# Substitutions in a nanobody against a bacterial DUF2203 family protein

Target, a bacterial DUF2203 family protein: MSNVFHINSRRTFSEDDARSLLPVVRRITDQAVRSSSEIQEQLRWVPKEEALYHRLTKQLESIIRTWASKISRLGCGPRGIWLVDFDAGNGWFSWRYGDDDLNFFTSNQISRGVASSAFEELLS

Starting nanobody (VHH): QVQLVESGGGLVQAEGSLRLSCLVSGDYGSLYIMGWYRQAPGKQREFVARILFDVATTYADSVRGRFTISKDNSKKTLYLQMGSLQPEDTAVYYCRLEYGGSYWGQGTQVTVSS

Computed backbone of the complex, before any changes:
């Protein structure tokens, strides 16, 4: 019997769990980077007055939303383009596109911005 | 820690122009999502403009055609070129960066006299 489960899907990771999931996070992010780069290149040459410019801008936003949604479904926090956090309880592991490995940061009750909801709201 | 510092505000006559700057410093990661917001006395903060990846710009209807957002990544600076200014553009203008959280500057006052 399925029950209604808590919607808050925040997951706490050990270092080993985060490292095991990192290849999936990389793959999802690589796909988003590639797709968004193609759109960015087109936007450089399309006049801002054209309907195509508006459509490409919406496509770019959609790529970012899809990326953020996929990252969130893994239990990770999409904190910026292309930044992913893995909550560790009293700290977090962070990875951004281009990093070789995870970086660990100690939690500070005042040092970190608001959760990814502000990130998604900015794009809506 | 990330800091945003706005500058370039001031008093200007209607139909005038101003250029706002926002310098980003500290341990930021990327500048891919940045924008400008403004707040007039007694009103809620409202969206003005956003730039995504240096190329995708979006404007509030009230400023479209008069304001231009741009960014210089080498100087870590976001700009807002404001033209054809009107008294209703009077507000404190805030820079926003979304990376690892939402970061806001302290604001710069723009006052447009008739």
């Amino acid at each position: 019997m399925s029950n209604v489960f808590h919607i808050n899907s925040r997951r706490t990771f050990s270092e080993d769990d985060a490292r095991s999931l990192l290849p999936v996070v990389r793959r999802i992010t690589d796909q988003a980077v590639r797709s968004s780069s193609e759109i960015q290149e087109q936007l450089r040459w399309v006049p801002k007055e054209e309907a195509l410019y508006h459509r490409l801008t919406k496509q770019l936003e959609s790529i970012i939303r899809t990326w953020a949604s996929k990252i969130s479904r893994l239990g990770c926090g999409p904190r910026g383009i292309w930044l992913v956090d893995f909550d560790a309880g009293n700290g977090w592991f962070s990875w951004r596109y281009g990093d070789d490995d995870l970086n660990f940061f100690t939690s500070n009750q005042i040092s970190r911005g608001v959760a990814s909801s502000a990130f998604e709201e900015l794009l809506s | 820690q990330v800091q945003l510092v706005e500058s370039g505000g001031g008093l200007v006559q209607a139909e005038g122009s101003l250029r706002l700057s926002c310098l980003v410093s500290g341990d930021y990661g990327s500048l891919y999502i940045m924008g400008w917001y403004r707040q007039a006395p007694g009103k809620q903060r409202e969206f003005v403009a956003r730039i995504l990846f240096d190329v995708a710009t979006t404007y509030a209807d009230s400023v479209r055609g008069r304001f231009t957002i741009s960014k210089d990544n080498s100087k870590k600076t976001l700009y807002l070129q404001m033209g054809s200014l009107q008294p209703e553009d009077t507000a404190v203008y805030y820079c926003r960066l979304e990376y690892g959280g939402s970061y806001w500057g302290q604001g710069t006052q723009v006052t447009v006299s008739s």

In the starting model, CDR2 lies against a helical face of the target that includes Gln40, Leu60, Glu61 and Ile64. CDR1 meets target Ile81, while CDR3 reaches target Arg79, Gly80 and the helix carrying Phe119 and Leu122. Numbering is sequential along each chain, without an antibody scheme.

All structures and outcomes here come from computational prediction, and none has been measured. Each mutant is compared with the template, the best design up to that point.

## Y32W+F53M

Y32W+F53M is computed to be strongly unfavorable. In CDR1, Trp32 loses the contact that Tyr32 makes with target Ile81. In CDR2, Met53 touches the same target residues as Phe53: Gln40, Leu60, Ile64, Ile81 and Trp82. Hydrogen bonds to target Arg79, Ile81 and Phe119 also disappear. Flexible methionine may fill this pocket less well than a ring, but the two effects cannot be separated.

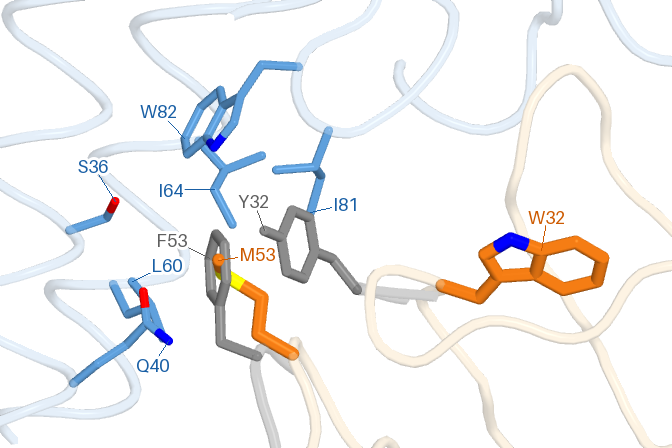
Y32W+F53M near target Gln40, Leu60, Ile64, Ile81 and Trp82, with old side chains gray, new ones orange and target residues blue. The close-ups each come from a single predicted structure, whose polar contacts are dashed; some don't hold up in repeat predictions, and the text doesn't count them.

## G100Q

G100Q is computed to be neutral, so the template stays. In CDR3, the Gly100 backbone hydrogen-bonds to target Arg79, whereas Gln100 rests against target Leu83. Nearby, binder Glu98 exchanges its hydrogen bond to target Phe119 for one to Ser116. Gains and losses may roughly cancel.

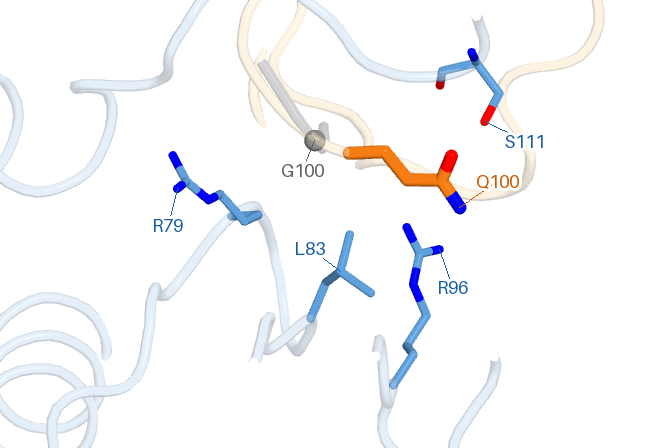
G100Q with target Arg79, Leu83, Arg96 and Ser111.

## L52I

The computed effect of L52I is strongly unfavorable. Leu52 in CDR2 contacts target Leu60, Ile64 and Leu123, while Ile52 meets Leu60 and Glu61. The nanobody moves, losing CDR3 hydrogen bonds to target Phe119 and Arg79. Both side chains are hydrophobic, so branching closer to the backbone probably fits this surface poorly.

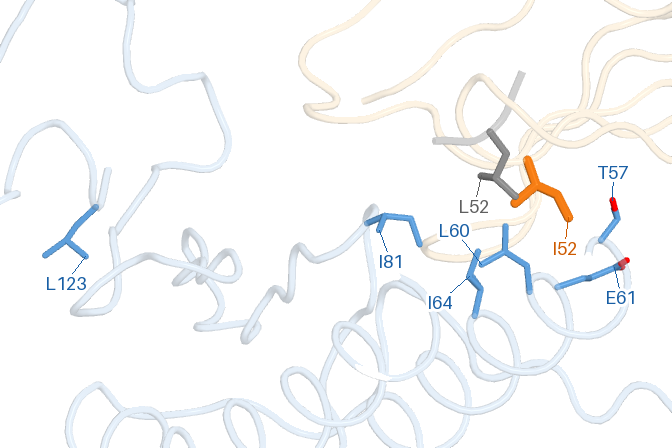
L52I with target Leu60, Glu61, Ile64 and Leu123.

## Y32G

Y32G makes essentially no computed difference and is not retained. Removing the ring ends its contact with target Ile81, and binder Ser30 loses its hydrogen bond to the same residue. Binder Thr58 gains one to target Glu61. The tyrosine side chain appears dispensable.

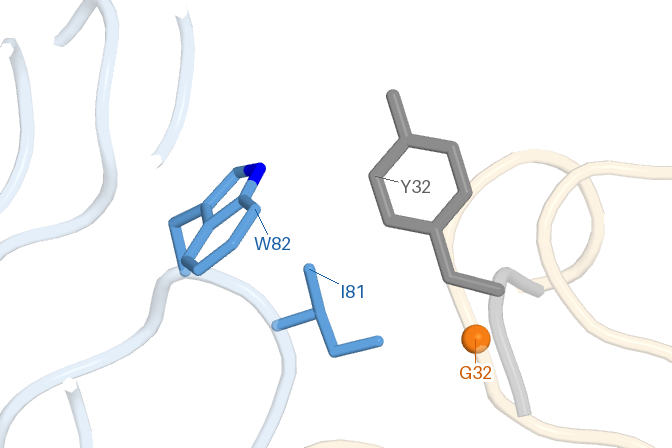
Y32G beside target Ile81 and Trp82.

## G100D

G100D is computed to be favorable and enters the template. Asp100 keeps the backbone pairing with target Arg79, adds another with Gly113, contacts Leu83 and forms salt bridges with Arg79 and Arg112. These gains apparently outweigh the nearby negative charge of target Asp85. Since uncharged glutamine brings no benefit here, the carboxylate is the likely advantage.

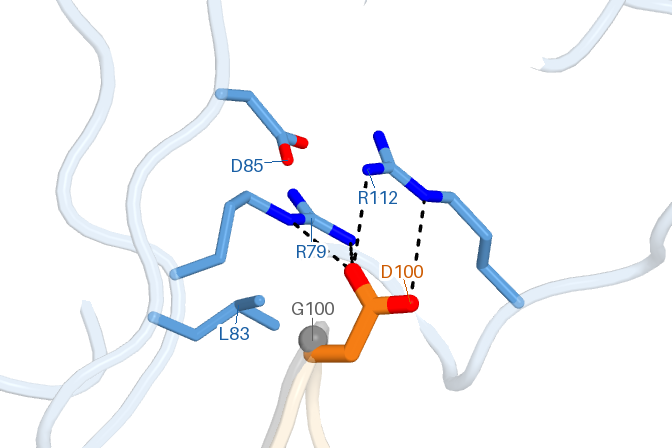
G100D among target Arg79, Leu83, Asp85 and Arg112.

## F53L

For F53L, the prediction is strongly unfavorable. The mutant cannot be placed reliably on the target, so its contacts are unknown. Phe53 occupies the largely hydrophobic pocket around target Leu60, Ile64, Ile81 and Trp82. That pocket may need a broad aromatic ring, which would also fit the result for the Met53 double mutant.

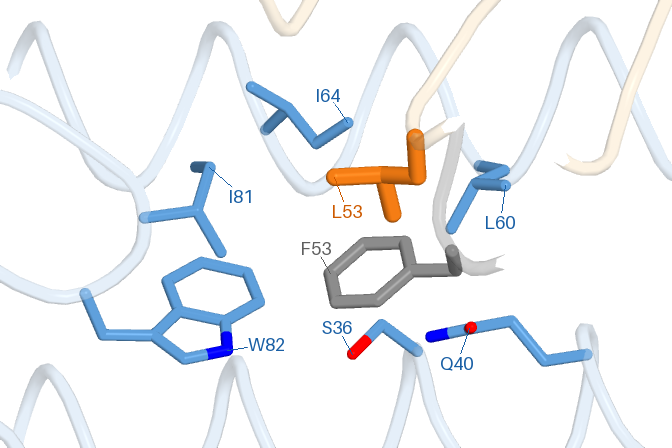
F53L with target Gln40, Leu60, Ile64, Ile81 and Trp82.

## D100I+Y103G

Together, D100I+Y103G are computed to be unfavorable. Ile100 cannot form the aspartate's salt bridges and only grazes target Arg79 and Gly80. Tyr103, also in CDR3, lies against target Arg112 and Gly113 and hydrogen-bonds to the latter, whereas Gly103 merely brushes Val114. The nanobody changes position, and either loss could be responsible.

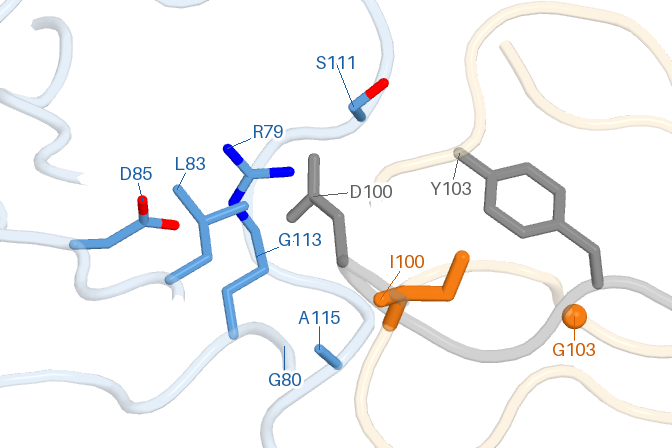
D100I+Y103G near target Arg79, Gly80, Leu83 and Gly113.

## L52I, repeated

On the template carrying Asp100, L52I is computed to be unfavorable. Ile52 keeps target Leu60 but again loses Ile64, and binder Val55 separates from target Arg44. The penalty is smaller than before, yet it suggests the same preference for leucine's shape.

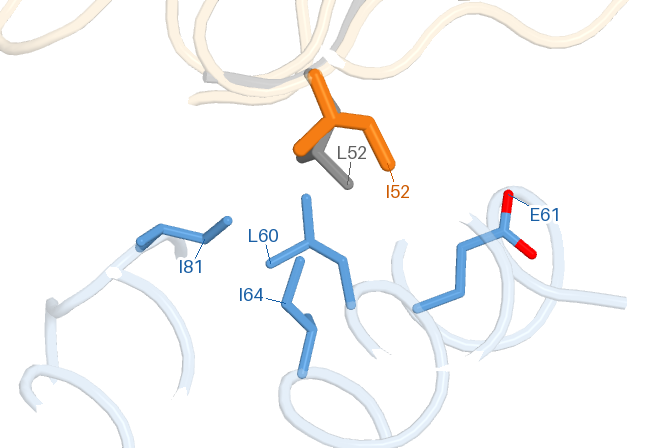
L52I with target Leu60, Glu61, Ile64 and Ile81.

## E98F

E98F has a favorable computed effect and is carried forward. In the template, Glu98 of CDR3 lies against only target Ala118. Phe98 reaches target Gly80, Phe119 and Leu122, and binder Arg50 and Arg96 gain contacts with target Leu123 and Leu122, respectively. An aromatic ring plausibly suits this nonpolar patch better than a carboxylate, which is costly to bury.

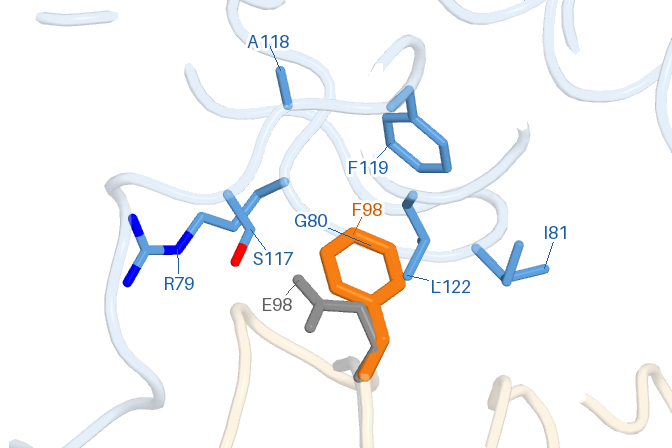
E98F with target Gly80, Ala118, Phe119 and Leu122.

## R50T

R50T is computed to be highly unfavorable. Arg50 in CDR2 forms a salt bridge with target Glu61 and hydrogen-bonds to the backbone of target Leu122 and Leu123. Thr50 makes only marginal contact with Leu122, and as the nanobody moves, its Thr57 loses its hydrogen bonds to target Tyr53. Threonine lacks the charge, and probably the reach, to link the two target helices.

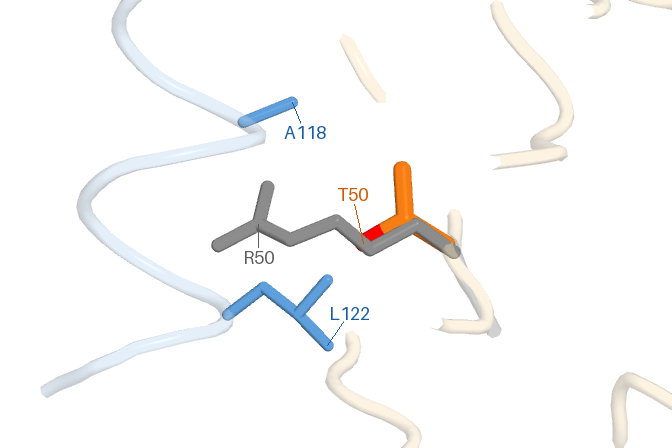
R50T near target Ala118 and Leu122, with the old binder superimposed on the new pose.

## Y99D+Y103W

The pair Y99D+Y103W is computed to be favorable, and both substitutions join the template. Asp99 forms a salt bridge with target Arg96, replacing the tyrosine's packing and backbone hydrogen bond there. Trp103 gives up a hydrogen bond to target Gly113 but covers Ser111 as well as Arg112 and Gly113. Binder Asp100 gains interactions with target Arg79 while losing some with Arg112 and Gly113. Charge pairing and the larger ring may both help, but neither is tested alone.

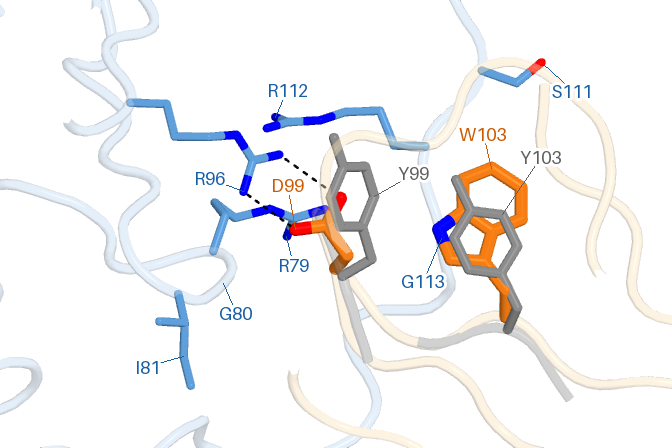
Y99D+Y103W with target Arg79, Arg96, Ser111, Arg112 and Gly113.

## F98D

The computed outcome for F98D is unfavorable. Phe98 spans target Arg79, Gly80, Phe119 and Leu122, of which Asp98 keeps only Leu122. CDR3 also loses backbone pairing with target Gly113 and Val114. Like E98F, this suggests that the patch prefers a large nonpolar group to an acid.

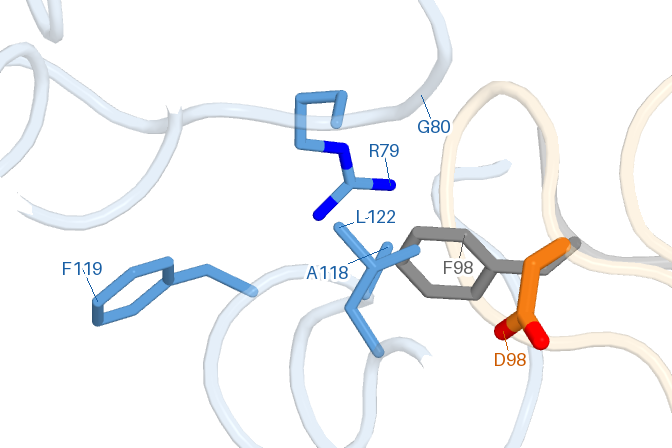
F98D with target Arg79, Gly80, Phe119 and Leu122.

## S30Y+L52A

S30Y+L52A is computed to be strongly unfavorable. In the template, Ser30 of CDR1 only skims target Ile81 and Arg96, while Leu52 sits against target Leu60 and Ile64. The mutant has no dependable modelled placement, so its contacts cannot explain the result. Alanine may leave a gap, or tyrosine may crowd the interface edge.

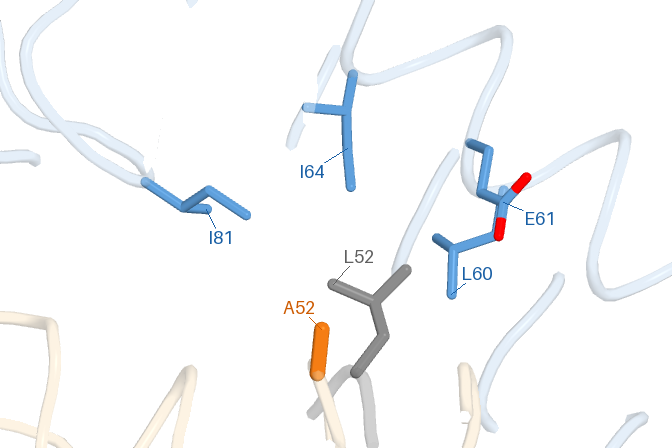
L52A with target Leu60, Glu61, Ile64 and Ile81.

## Y32F

Y32F is neutral in the computation, and the template keeps tyrosine. Either ring contacts target Ile81, so the hydroxyl appears to add little, consistent with the tolerance of glycine here.

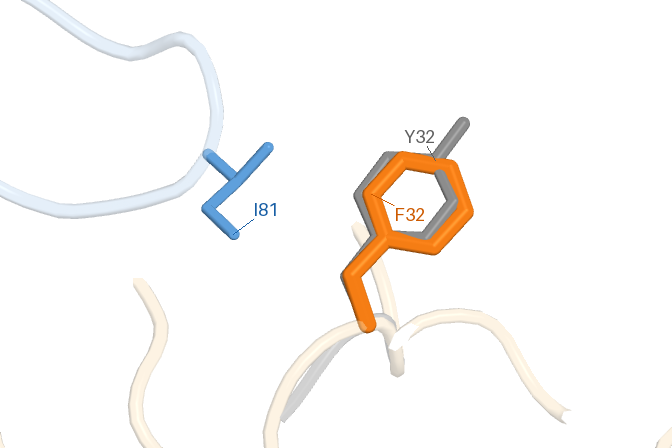
Y32F beside target Ile81.

## L52R+S102Y

A strongly unfavorable effect is computed for L52R+S102Y. Arg52 leaves target Leu60 and Ile64 for a salt bridge with Glu61 and hydrogen bonds to the Leu123 and Ser124 backbone. In the rearranged complex, binder Arg50 loses its own bridge to Glu61. Tyr102 in CDR3 contacts target Ile110 but lacks the serine's backbone pairing with Val114. The new contacts seem to displace better ones, although neither substitution is isolated.

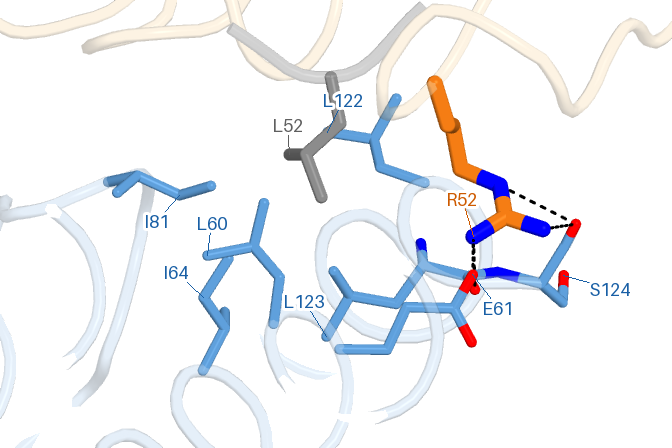
L52R with target Leu60, Glu61, Ile64, Leu123 and Ser124.

## R50K+G101T

R50K+G101T is computed to be highly unfavorable. Lys50 preserves the salt bridge with target Glu61 but loses Leu123. In CDR3, Thr101 lacks the glycine's backbone pairing with target Arg79 and only brushes Ala115 and Ala118. The nanobody settles differently, parting its Leu52 from target Ile64. Either substitution could account for the penalty.

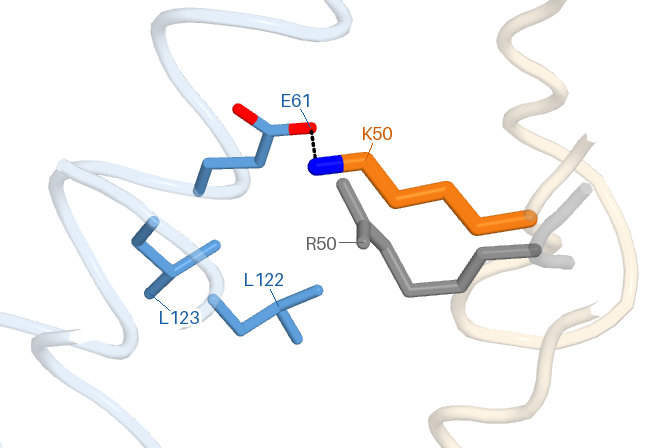
R50K with target Glu61, Leu122 and Leu123.

## G101L

The prediction for G101L is strongly unfavorable. Leu101 loses the backbone bond to target Arg79 and scarcely reaches Ala118. The nanobody is displaced, separating its Leu52 from target Ile64 and its Phe98 from target Arg79. Glycine probably permits a close approach or backbone conformation that larger residues cannot, which may also apply to Thr101.

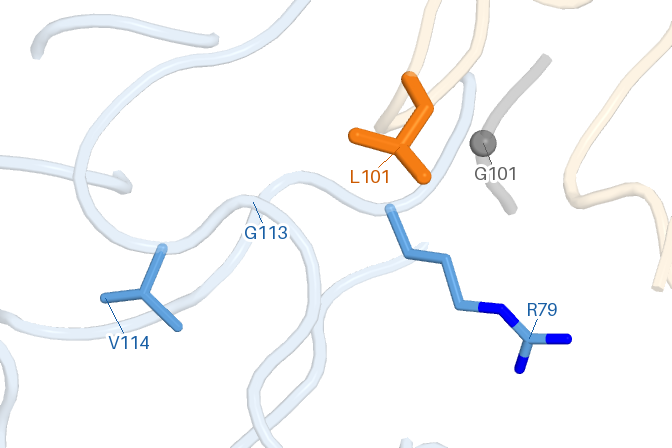
G101L near target Arg79, Gly113 and Val114.

## Final design

The best design carries E98F+Y99D+D100 as the center of its CDR3, together with Trp103; relative to the start, its substitutions are E98F+Y99D+G100D+Y103W. It is computed to be far more favorable than the starting nanobody, and its interface is predicted with confidence.

Final sequence: QVQLVESGGGLVQAEGSLRLSCLVSGDYGSLYIMGWYRQAPGKQREFVARILFDVATTYADSVRGRFTISKDNSKKTLYLQMGSLQPEDTAVYYCRLFDDGSWWGQGTQVTVSS

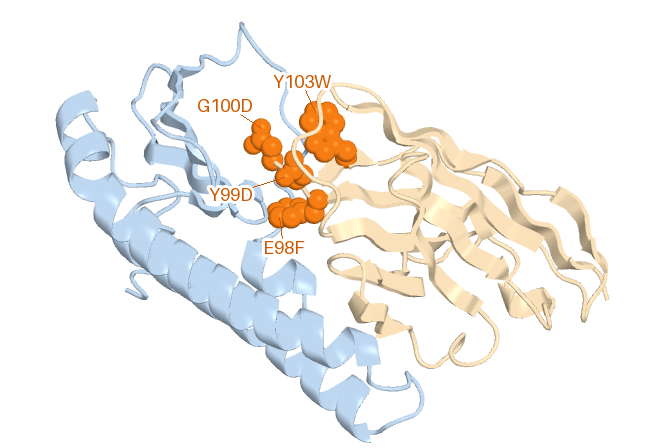
The final complex, with the target pale blue, the binder pale orange and the substituted side chains as orange spheres.

## What the predictions favor

In CDR2, the predictions favor keeping Arg50 to link target Glu61 and Leu123, with Leu52 and aromatic Phe53 on the hydrophobic surface around target Leu60 and Ile64. In CDR3, they favor a nonpolar ring at position 98 against target Phe119 and Leu122, aspartate at 100 between target Arg79 and Arg112, and glycine at 101 for backbone pairing. Binder Asp99, facing target Arg96, and Trp103, covering the target loop from Ser111 to Gly113, are supported as a pair.

Binder position 32 tolerates glycine or phenylalanine without gain. The predictions argue against an acid at 98, bulk at 101 and a short uncharged residue at 50. Even the conservative L52I and F53L are disfavored, which suggests that this target selects for side-chain shape as well as hydrophobicity.